# A minibinder along the strand edge and helices of a GDSL esterase/lipase

The starting design, a 66-residue minibinder, lay against a GDSL esterase/lipase from Triticinae, with its first strand paired to a target strand and its first helix resting on the neighboring helices and loops. All structures and outcomes here were computed, and none was tested experimentally.

Target sequence: MQDLYMMGARKIGIINVGLSGCIPMVRAHDATGACNDGTNELAAGFNGALESFLADLAPRLPGLACSLADGFAHRQALIADPQAQGFVNATSACCGSGRLGGEARCLPTSNLCGDRDGYVYWDWVHATQRAAEMAAEAFFHDPAQFTMPLTFKQLAEK

Starting binder: MYFIPILFYFQDGDLNILYIFFNVEDGTYKKFIEKFDAKKLDDDDIKDILSDAQYNRYDKLEEILQ

Predicted complex (target, then binder):
């Protein structure tokens, strides 16, 4: 952060660590397909430290505008009620192999779901393009539900 | 396992996308920066670049790790 500031950066947007314990690769190791709570606790701890670090540092750097997008919370809300956003599957990979499609990367020979736009996860570690576009939309435009203090559009306009 | 926060910032007429690849197991990290000419970008272009960054972050990790 200070290095970027010293190089002249004054408008910095940050997307935190996502809900890493819920990707298909991680779920595939659980007997019930559940998210790994330990992984998500580590990610949440990292994100809490990041938020505290920015809260302490940014006021001490004159002219700095910094916005934090909560990709962790956005994904968490998405998978808590995927049907509210038109998703039919928030646990399995659309393309992959094994349990939940999460045991290997997507290959030309892999099983493929019938409707990738209904899936949150494309393969064992990647979100679908639709899920990524929804996150970017939520971070960029009003309301600032998942960004603080500004949306990324407001940040870019300063 | 990697945690991958993503930053964007404007500097010297460029939009910079910074990926930080934090290895949770050993506490090390690597960085990768993509640069875009900000003069050619409107708000929708920036949103699309951030969407692509979120979508492609594990592919960028594979490139870095070779």
């Amino acid at each position: 952060m200070q290095d970027l500031y010293m190089m002249g950066a004054r408008k910095i947007g940050i997307i935190n660590v996502g809900l890493s314990g819920c990707i298909p690769m991680v779920r595939a190791h659980d007997a019930t397909g559940a998210c790994n709570d330990g992984t998500n606790e580590l990610a949440a701890g990292f994100n809490g430290a990041l938020e505290s670090f920015l809260a302490d540092l940014a006021p001490r750097l004159p002219g700095l505008a910094c916005s934090l997008a909560d990709g962790f919370a956005h994904r968490q809300a998405l998978i808590a009620d995927p049907q509210a956003q038109g998703f039919v599957n928030a646990t399995s990979a659309c393309c992959g192999s094994g349990r939940l499609g999460g045991e290997a990367r997507c290959l030309p020979t892999s099983n493929l779901c019938g409707d990738r736009d209904g899936y949150v996860y494309w393969d064992w570690v990647h979100a679908t393009q639709r899920a990524a576009e929804m996150a970017a939309e939520a971070f960029f435009h009003d309301p600032a539900q998942f960004t603080m203090p500004l949306t990324f559009k407001q940040l870019a306009e300063k | 396992m990697y945690f991958i926060p993503i930053l964007f910032y404007f500097q010297d007429g460029d939009l910079n996308i910074l990926y930080i690849f934090f290895n949770v197991e050993d506490g090390t990290y690597k960085k990768f920066i993509e640069k875009f000419d900000a003069k050619k970008l409107d708000d929708d272009d920036i949103k699309d670049i951030l969407s692509d960054a979120q979508y492609n972050r594990y592919d960028k990790l594979e490139e870095i790790l070779q």

Binder I6 and F8 made backbone hydrogen bonds to target I15 and G13, while binder F3 sat in a largely hydrophobic patch around target F46. The binder's helix ran from a salt bridge with target K153 to a hydrogen bond with target H126. Each design was compared with its parent, the best binder up to that point. Replacements are always in the binder.

## The paired strand and the adjoining helix

The first design was F10Y+Q54Y. F10 had touched target K11 and A156, and Q54 target I15 and F139. The pair was predicted to preserve affinity. Y10 kept the same neighbors and Y54 also reached target A132 and A135, so there seemed to be room for a ring at 54, though no evident reward.

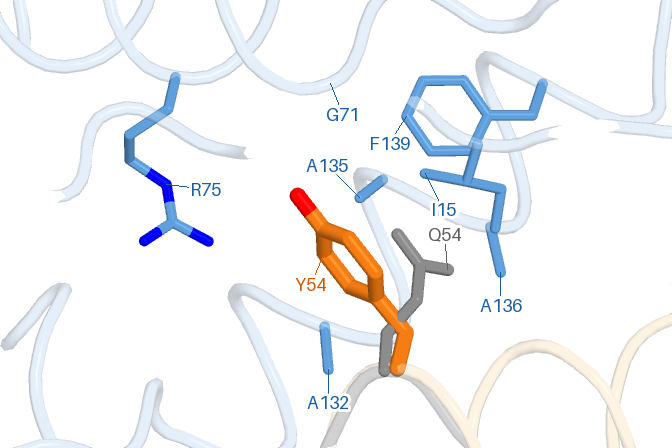
Q54Y near target I15, A132, A135 and F139, with the old side chain gray, the new one orange and target residues blue, as in all the close-ups. In every panel, a dashed line is a polar contact in that particular model; the description keeps to bonds found in a majority of the models.

L7A+Y9R+I46V altered residues that had rested on target I14 (L7), target L4, A9 and I12 (Y9), and target F140 (I46). Against the parent, it ranked lower for predicted binding. A7 only grazed the target, and R9 hydrogen-bonded to the backbone of target M7 but left L4 and I12. V46 still met target F140, so lost hydrophobic cover along the strand was the likelier cause.

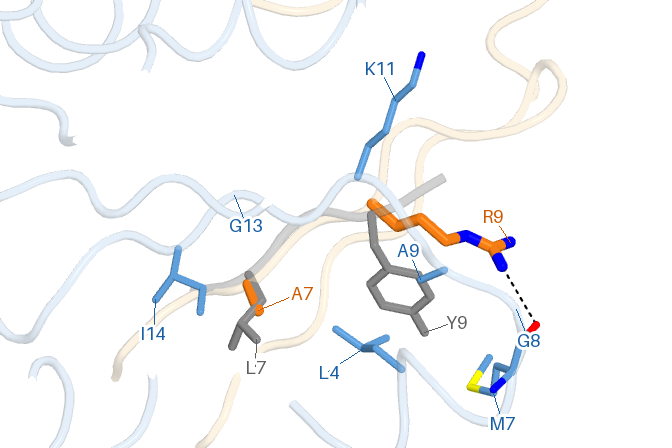
Y9R and L7A beside target L4, M7, A9 and I14.

In F3W+L7A, the L7 contact with target I14 was again in play, along with F3, which had nestled among target V17, S20, L42, A43 and F46. The model suggested looser binding. W3 hydrogen-bonded to target S20 and A7 still touched I14, but binder P5 and F22 both lost target F46. The larger ring may have displaced them, although L7A had now appeared in two setbacks.

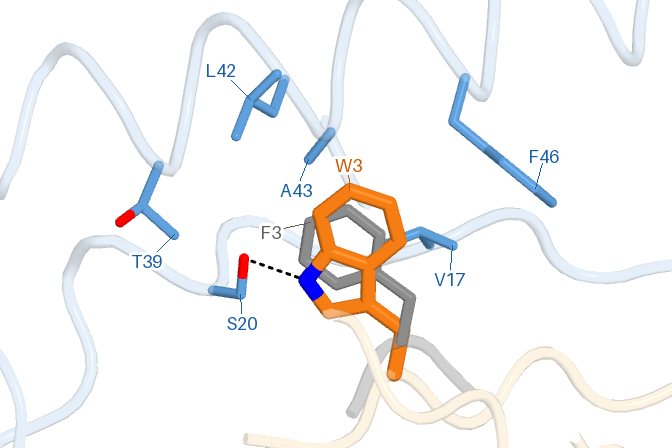
F3W among target V17, S20, L42, A43 and F46.

F8L+Y58Q exchanged two aromatics: F8, against target G13, F152 and L155, and Y58, against target V125 and H126. Predicted engagement was preserved. L8 lost its packing but held the backbone hydrogen bond, and Q58 kept both neighbors. Neither ring appeared essential.

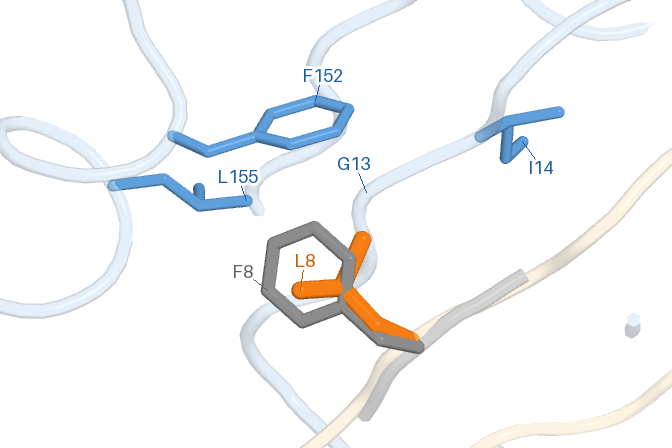
F8L with target G13, F152 and L155.

I6V+L50F changed I6, backbone-paired with target I15, and L50, which lay on target F152. It yielded a far looser binder in the prediction, with no reliable placement on the target. A phenylalanine may have been too bulky between helix and target, but the shorter valine could also have contributed.

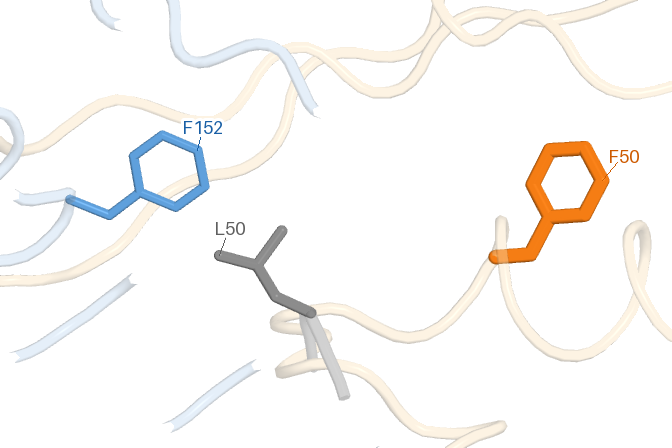
L50F, laid onto the parent's pose, beside target F152.

F8V+Q54E returned to F8, by target G13, F152 and L155, and Q54, by target I15 and F139. It left the modeled interaction about as strong as before. V8 retained only target G13, including the hydrogen bond, and E54 shifted to target A132 and A135. Both positions seemed fairly accommodating.

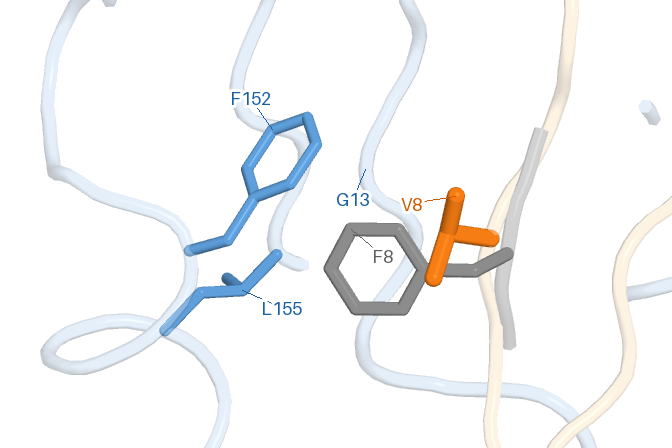
F8V near target G13, F152 and L155.

In P5I+K47F, P5 had touched target V17 and F46, while K47 had lain across target A136, E137 and F140, forming a salt bridge with E137. Affinity was predicted to hold. I5 kept target F46, and F47 kept all three neighbors and added target H141. Broader packing may have compensated for the missing salt bridge.

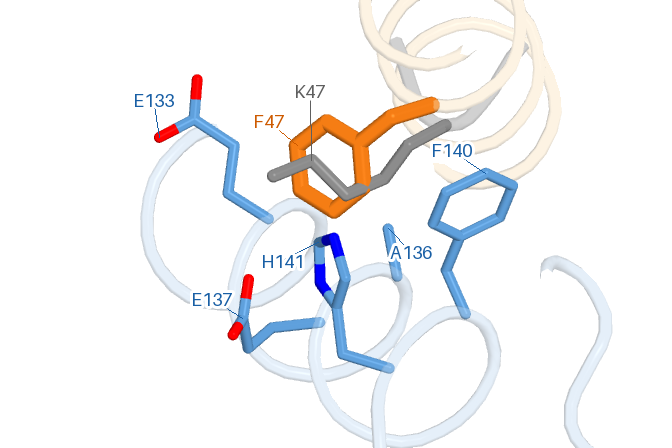
K47F over target A136, E137, F140 and H141.

F10L+Y55F replaced F10, next to target K11 and A156, and Y55, which lay along target A127, T128 and Q129. It ranked far below the parent for predicted binding, and its pose was too uncertain to interpret. Position 10 might have needed a ring, or position 55 a polar tip; the design could not separate these possibilities.

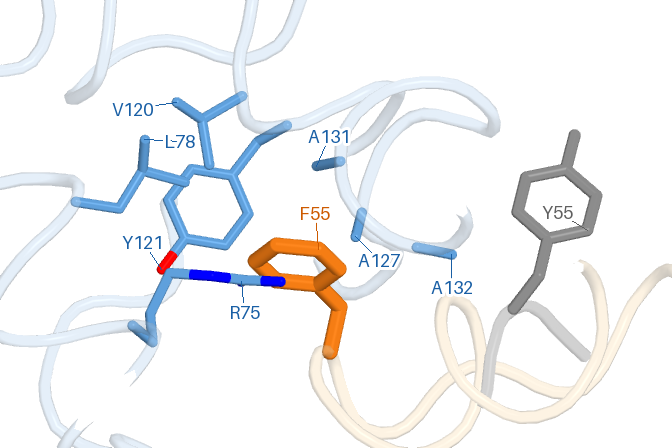
Y55F, superimposed on the parent's pose, near target Y121, A127 and A132.

F8D+S51A took F8 from its site by target G13, F152 and L155, and removed the S51 hydroxyl, which had bonded to the backbone of target E133. Modeled binding loosened drastically, leaving no trustworthy complex. Since leucine and valine had been tolerated at 8, I suspected the cost of burying a carboxylate among hydrophobic residues, though S51A was never tested alone.

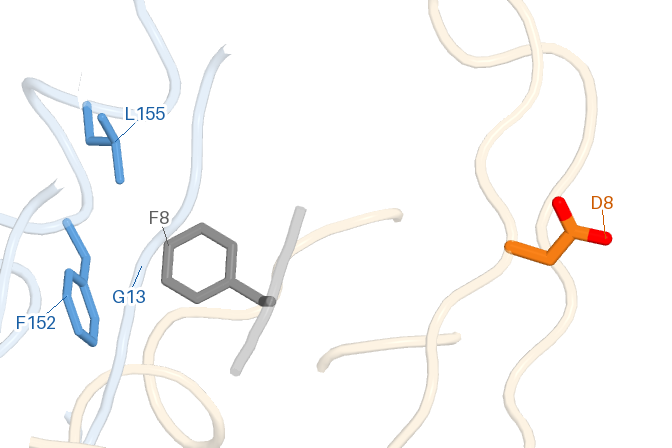
F8D, placed on the parent's pose, by target G13, F152 and L155.

Y9V+K47A shortened Y9, which had covered target L4, A9 and I12, and K47, which had spanned target A136, E137 and F140. Predicted engagement was severely impaired, and no dependable pose emerged. F47 had managed without a salt bridge, so lost bulk at one or both sites was a better explanation than lost charge.

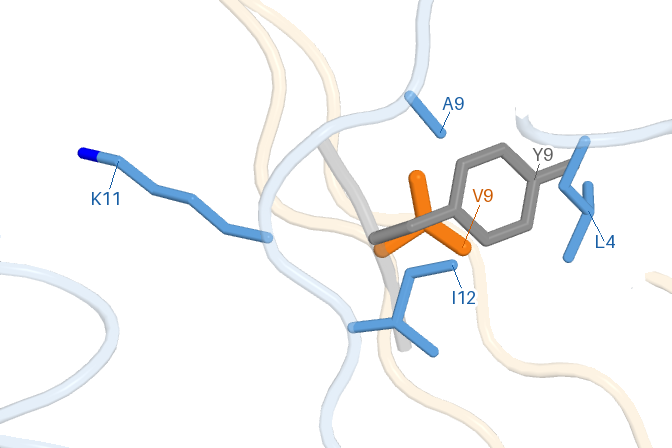
Y9V with target L4, A9, K11 and I12.

## The strand's side chains

Y9L+F10Y changed Y9, on target L4, A9 and I12, and F10, on target K11 and A156. The result was a binder computed to be about equal to the parent. L9 still reached target L4 and I12, while Y10 kept its neighbors and gained a backbone hydrogen bond to K11. A sufficiently long hydrophobic residue apparently served at 9.

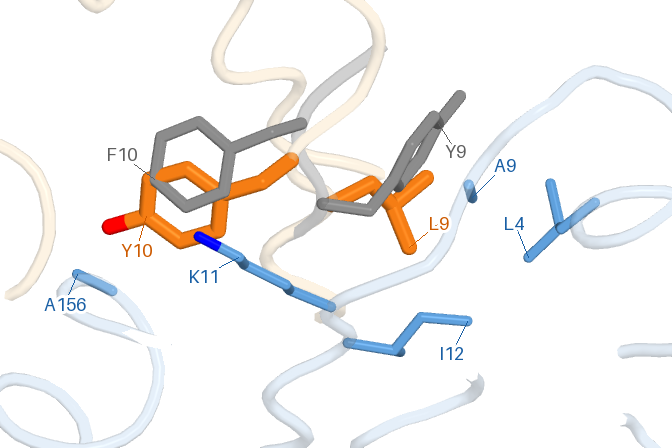
F10Y and Y9L beside target L4, K11, I12 and A156.

L7E+F8L+Q54F involved L7 on target I14, F8 on target G13, F152 and L155, and Q54 on target I15 and F139. The predicted strength of the interaction hardly moved. E7 still lay against target I14, perhaps using its methylene groups as alanine could not. L8 kept target G13 and F152, and F54 added A132 and A135, much as tyrosine had.

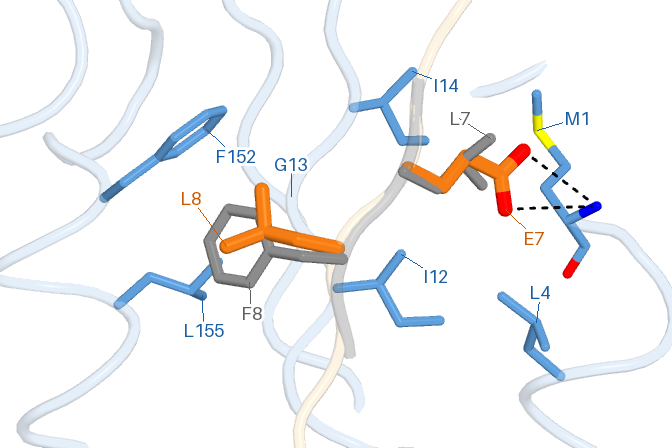
F8L and L7E near target G13, I14, F152 and L155.

P5I+F8M replaced P5, by target V17 and F46, and F8, by target G13, F152 and L155. It was predicted to enhance affinity and became the new parent. I5 now touched target N16 and V17, M8 kept F152 and the bond to G13, and binder I6 settled against target I15. Removing proline and adding a flexible methionine may have let the strand seat better. The contacts alone did not explain the gain, however, and P5I had brought none alongside K47F.

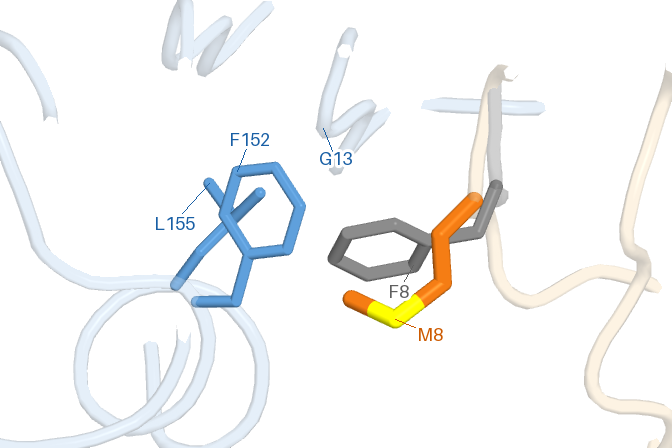
F8M next to target G13, F152 and L155.

## The helix face

D43Q+K47S+Y58K altered D43, which had touched target F140 and paired with K153; K47, on target A136, E137 and F140; and Y58, on target V125 and H126. It ranked far lower for predicted binding and could not be placed with confidence. Losing two salt bridges together probably hurt, and, as with alanine, a short residue at 47 would have left target F140 less covered.

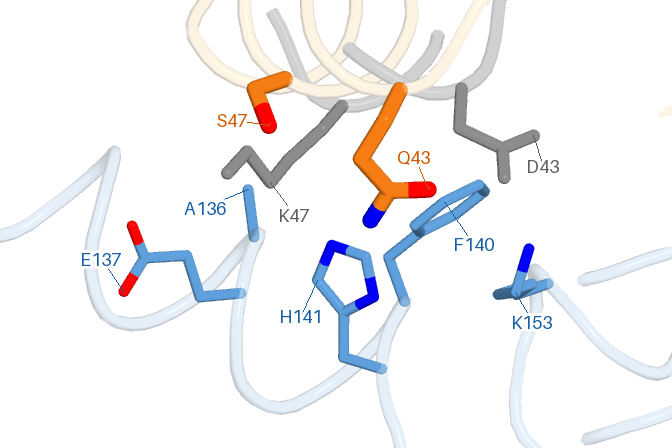
K47S and D43Q, laid onto the parent's pose, near target E137, F140 and K153.

In S51V+Q54I+Y55Q, S51 had bonded to the backbone of target E133, Q54 had touched target I15 and F139, and Y55 had lain along target A127, T128 and Q129. The model indicated much tighter binding, and all three were carried forward. V51 met target A132 and E133, I54 contacted I15, A132, A135, A136 and F139, and Q55 hydrogen-bonded to the backbone of A127 while touching Q129 and A132. Branched hydrophobic residues plausibly fitted this alanine-rich surface closely, with glutamine securing its polar edge, but no single replacement could be credited.

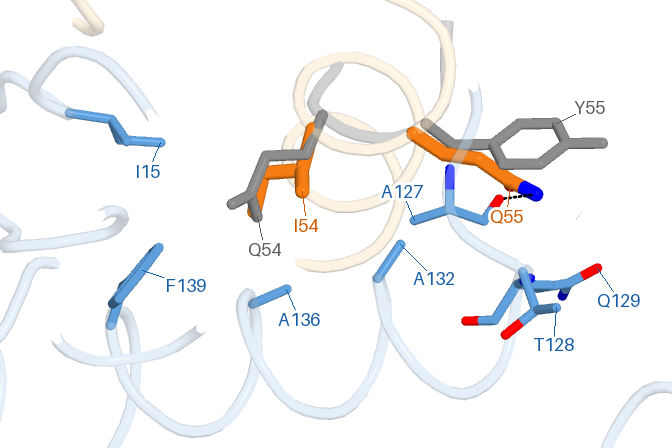
Y55Q and Q54I among target I15, A127, Q129, A132, A136 and F139.

## The rim of the interface

Q11H+L50Q+D59K changed Q11, bonded to the backbone of target M7; L50, on target F152; and D59, bonded to target H126. Predicted engagement was impaired. H11 kept its hydrogen bond and K59 made one through its backbone, but Q50 left target F152 for F140. A polar amide in that aromatic patch seemed the most likely liability.

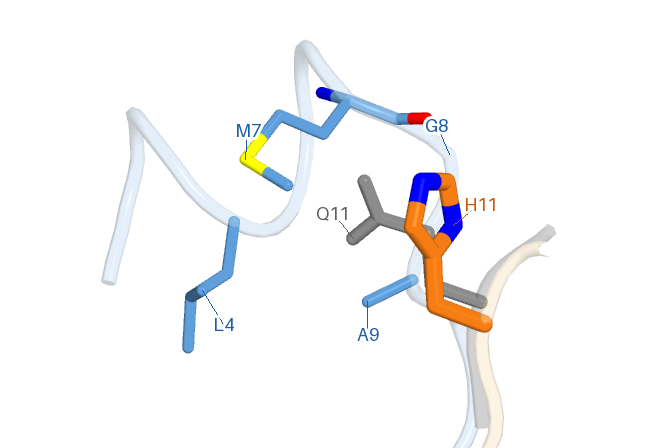
Q11H beside target M7, G8 and A9.

L7V+D59L replaced L7, which in this parent touched target I12 and I14, and D59, the partner of target H126. It gave a binder predicted to match the parent. V7 kept target I14, and L59 leaned on H126 without a hydrogen bond, suggesting that this bond was dispensable.

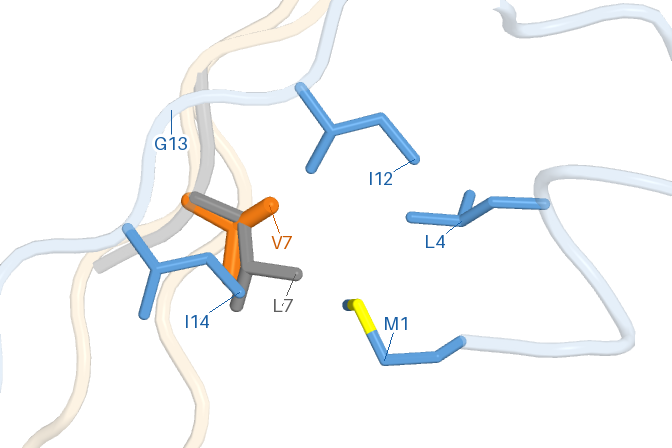
L7V near target I12 and I14.

Y9F+Q11L removed polar groups from Y9, on target L4, A9 and I12, and Q11, bonded to the backbone of target M7. It strengthened the modeled interaction, and both replacements were kept. F9 held the same three neighbors, while L11 gave up the hydrogen bond and lay against target M7 and G8. This corner probably suited a nonpolar cover that was cheaper to desolvate.

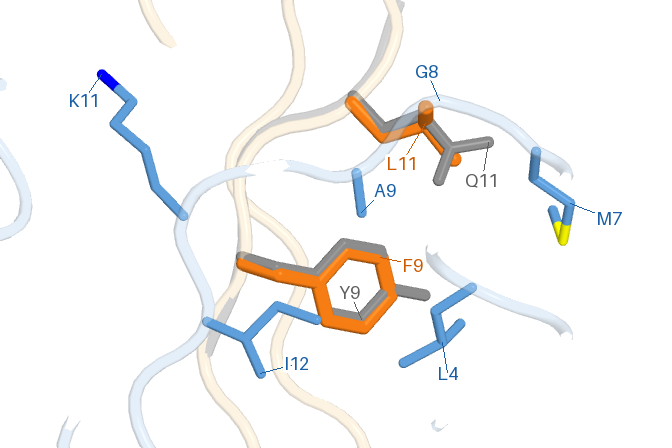
Y9F and Q11L against target L4, M7, G8, A9 and I12.

## The whole interface

The best design overall carried P5I+F8M+Y9F+Q11L+S51V+Q54I+Y55Q. Its predicted binding was far better than that of the starting design, and its interface was modeled with confidence, including a salt bridge from binder E62 to target R105.

Final binder: MYFIIILMFFLDGDLNILYIFFNVEDGTYKKFIEKFDAKKLDDDDIKDILVDAIQNRYDKLEEILQ

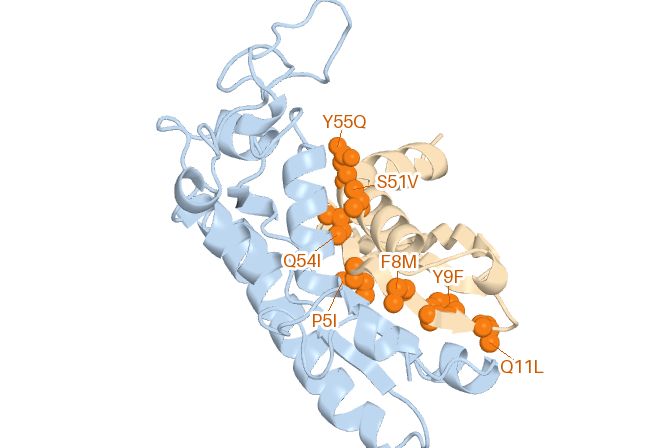
The final complex, with the target pale blue, the binder pale orange and side chains that differ from the start as orange spheres.

The predictions favored a binder strand paired through positions 6 and 8 with target I15 and G13, and lined with hydrophobic side chains: phenylalanine at 3, isoleucine at 5, something larger than alanine at 7, methionine at 8, aromatics at 9 and 10, and leucine at 11. On the helix they favored aspartate at 43 near target K153, a long side chain at 47 over target F140, leucine at 50 against target F152, valine and isoleucine at 51 and 54 around target A132, and glutamine at 55 reaching the backbone of target A127.

The features to avoid, inferred from combined replacements, were tryptophan at 3, alanine at 7, charge at 8 or 9, short residues at 9 or 47, and bulkier or polar residues at 50. Above all, the models favored close hydrophobic packing on either side of an intact strand pairing.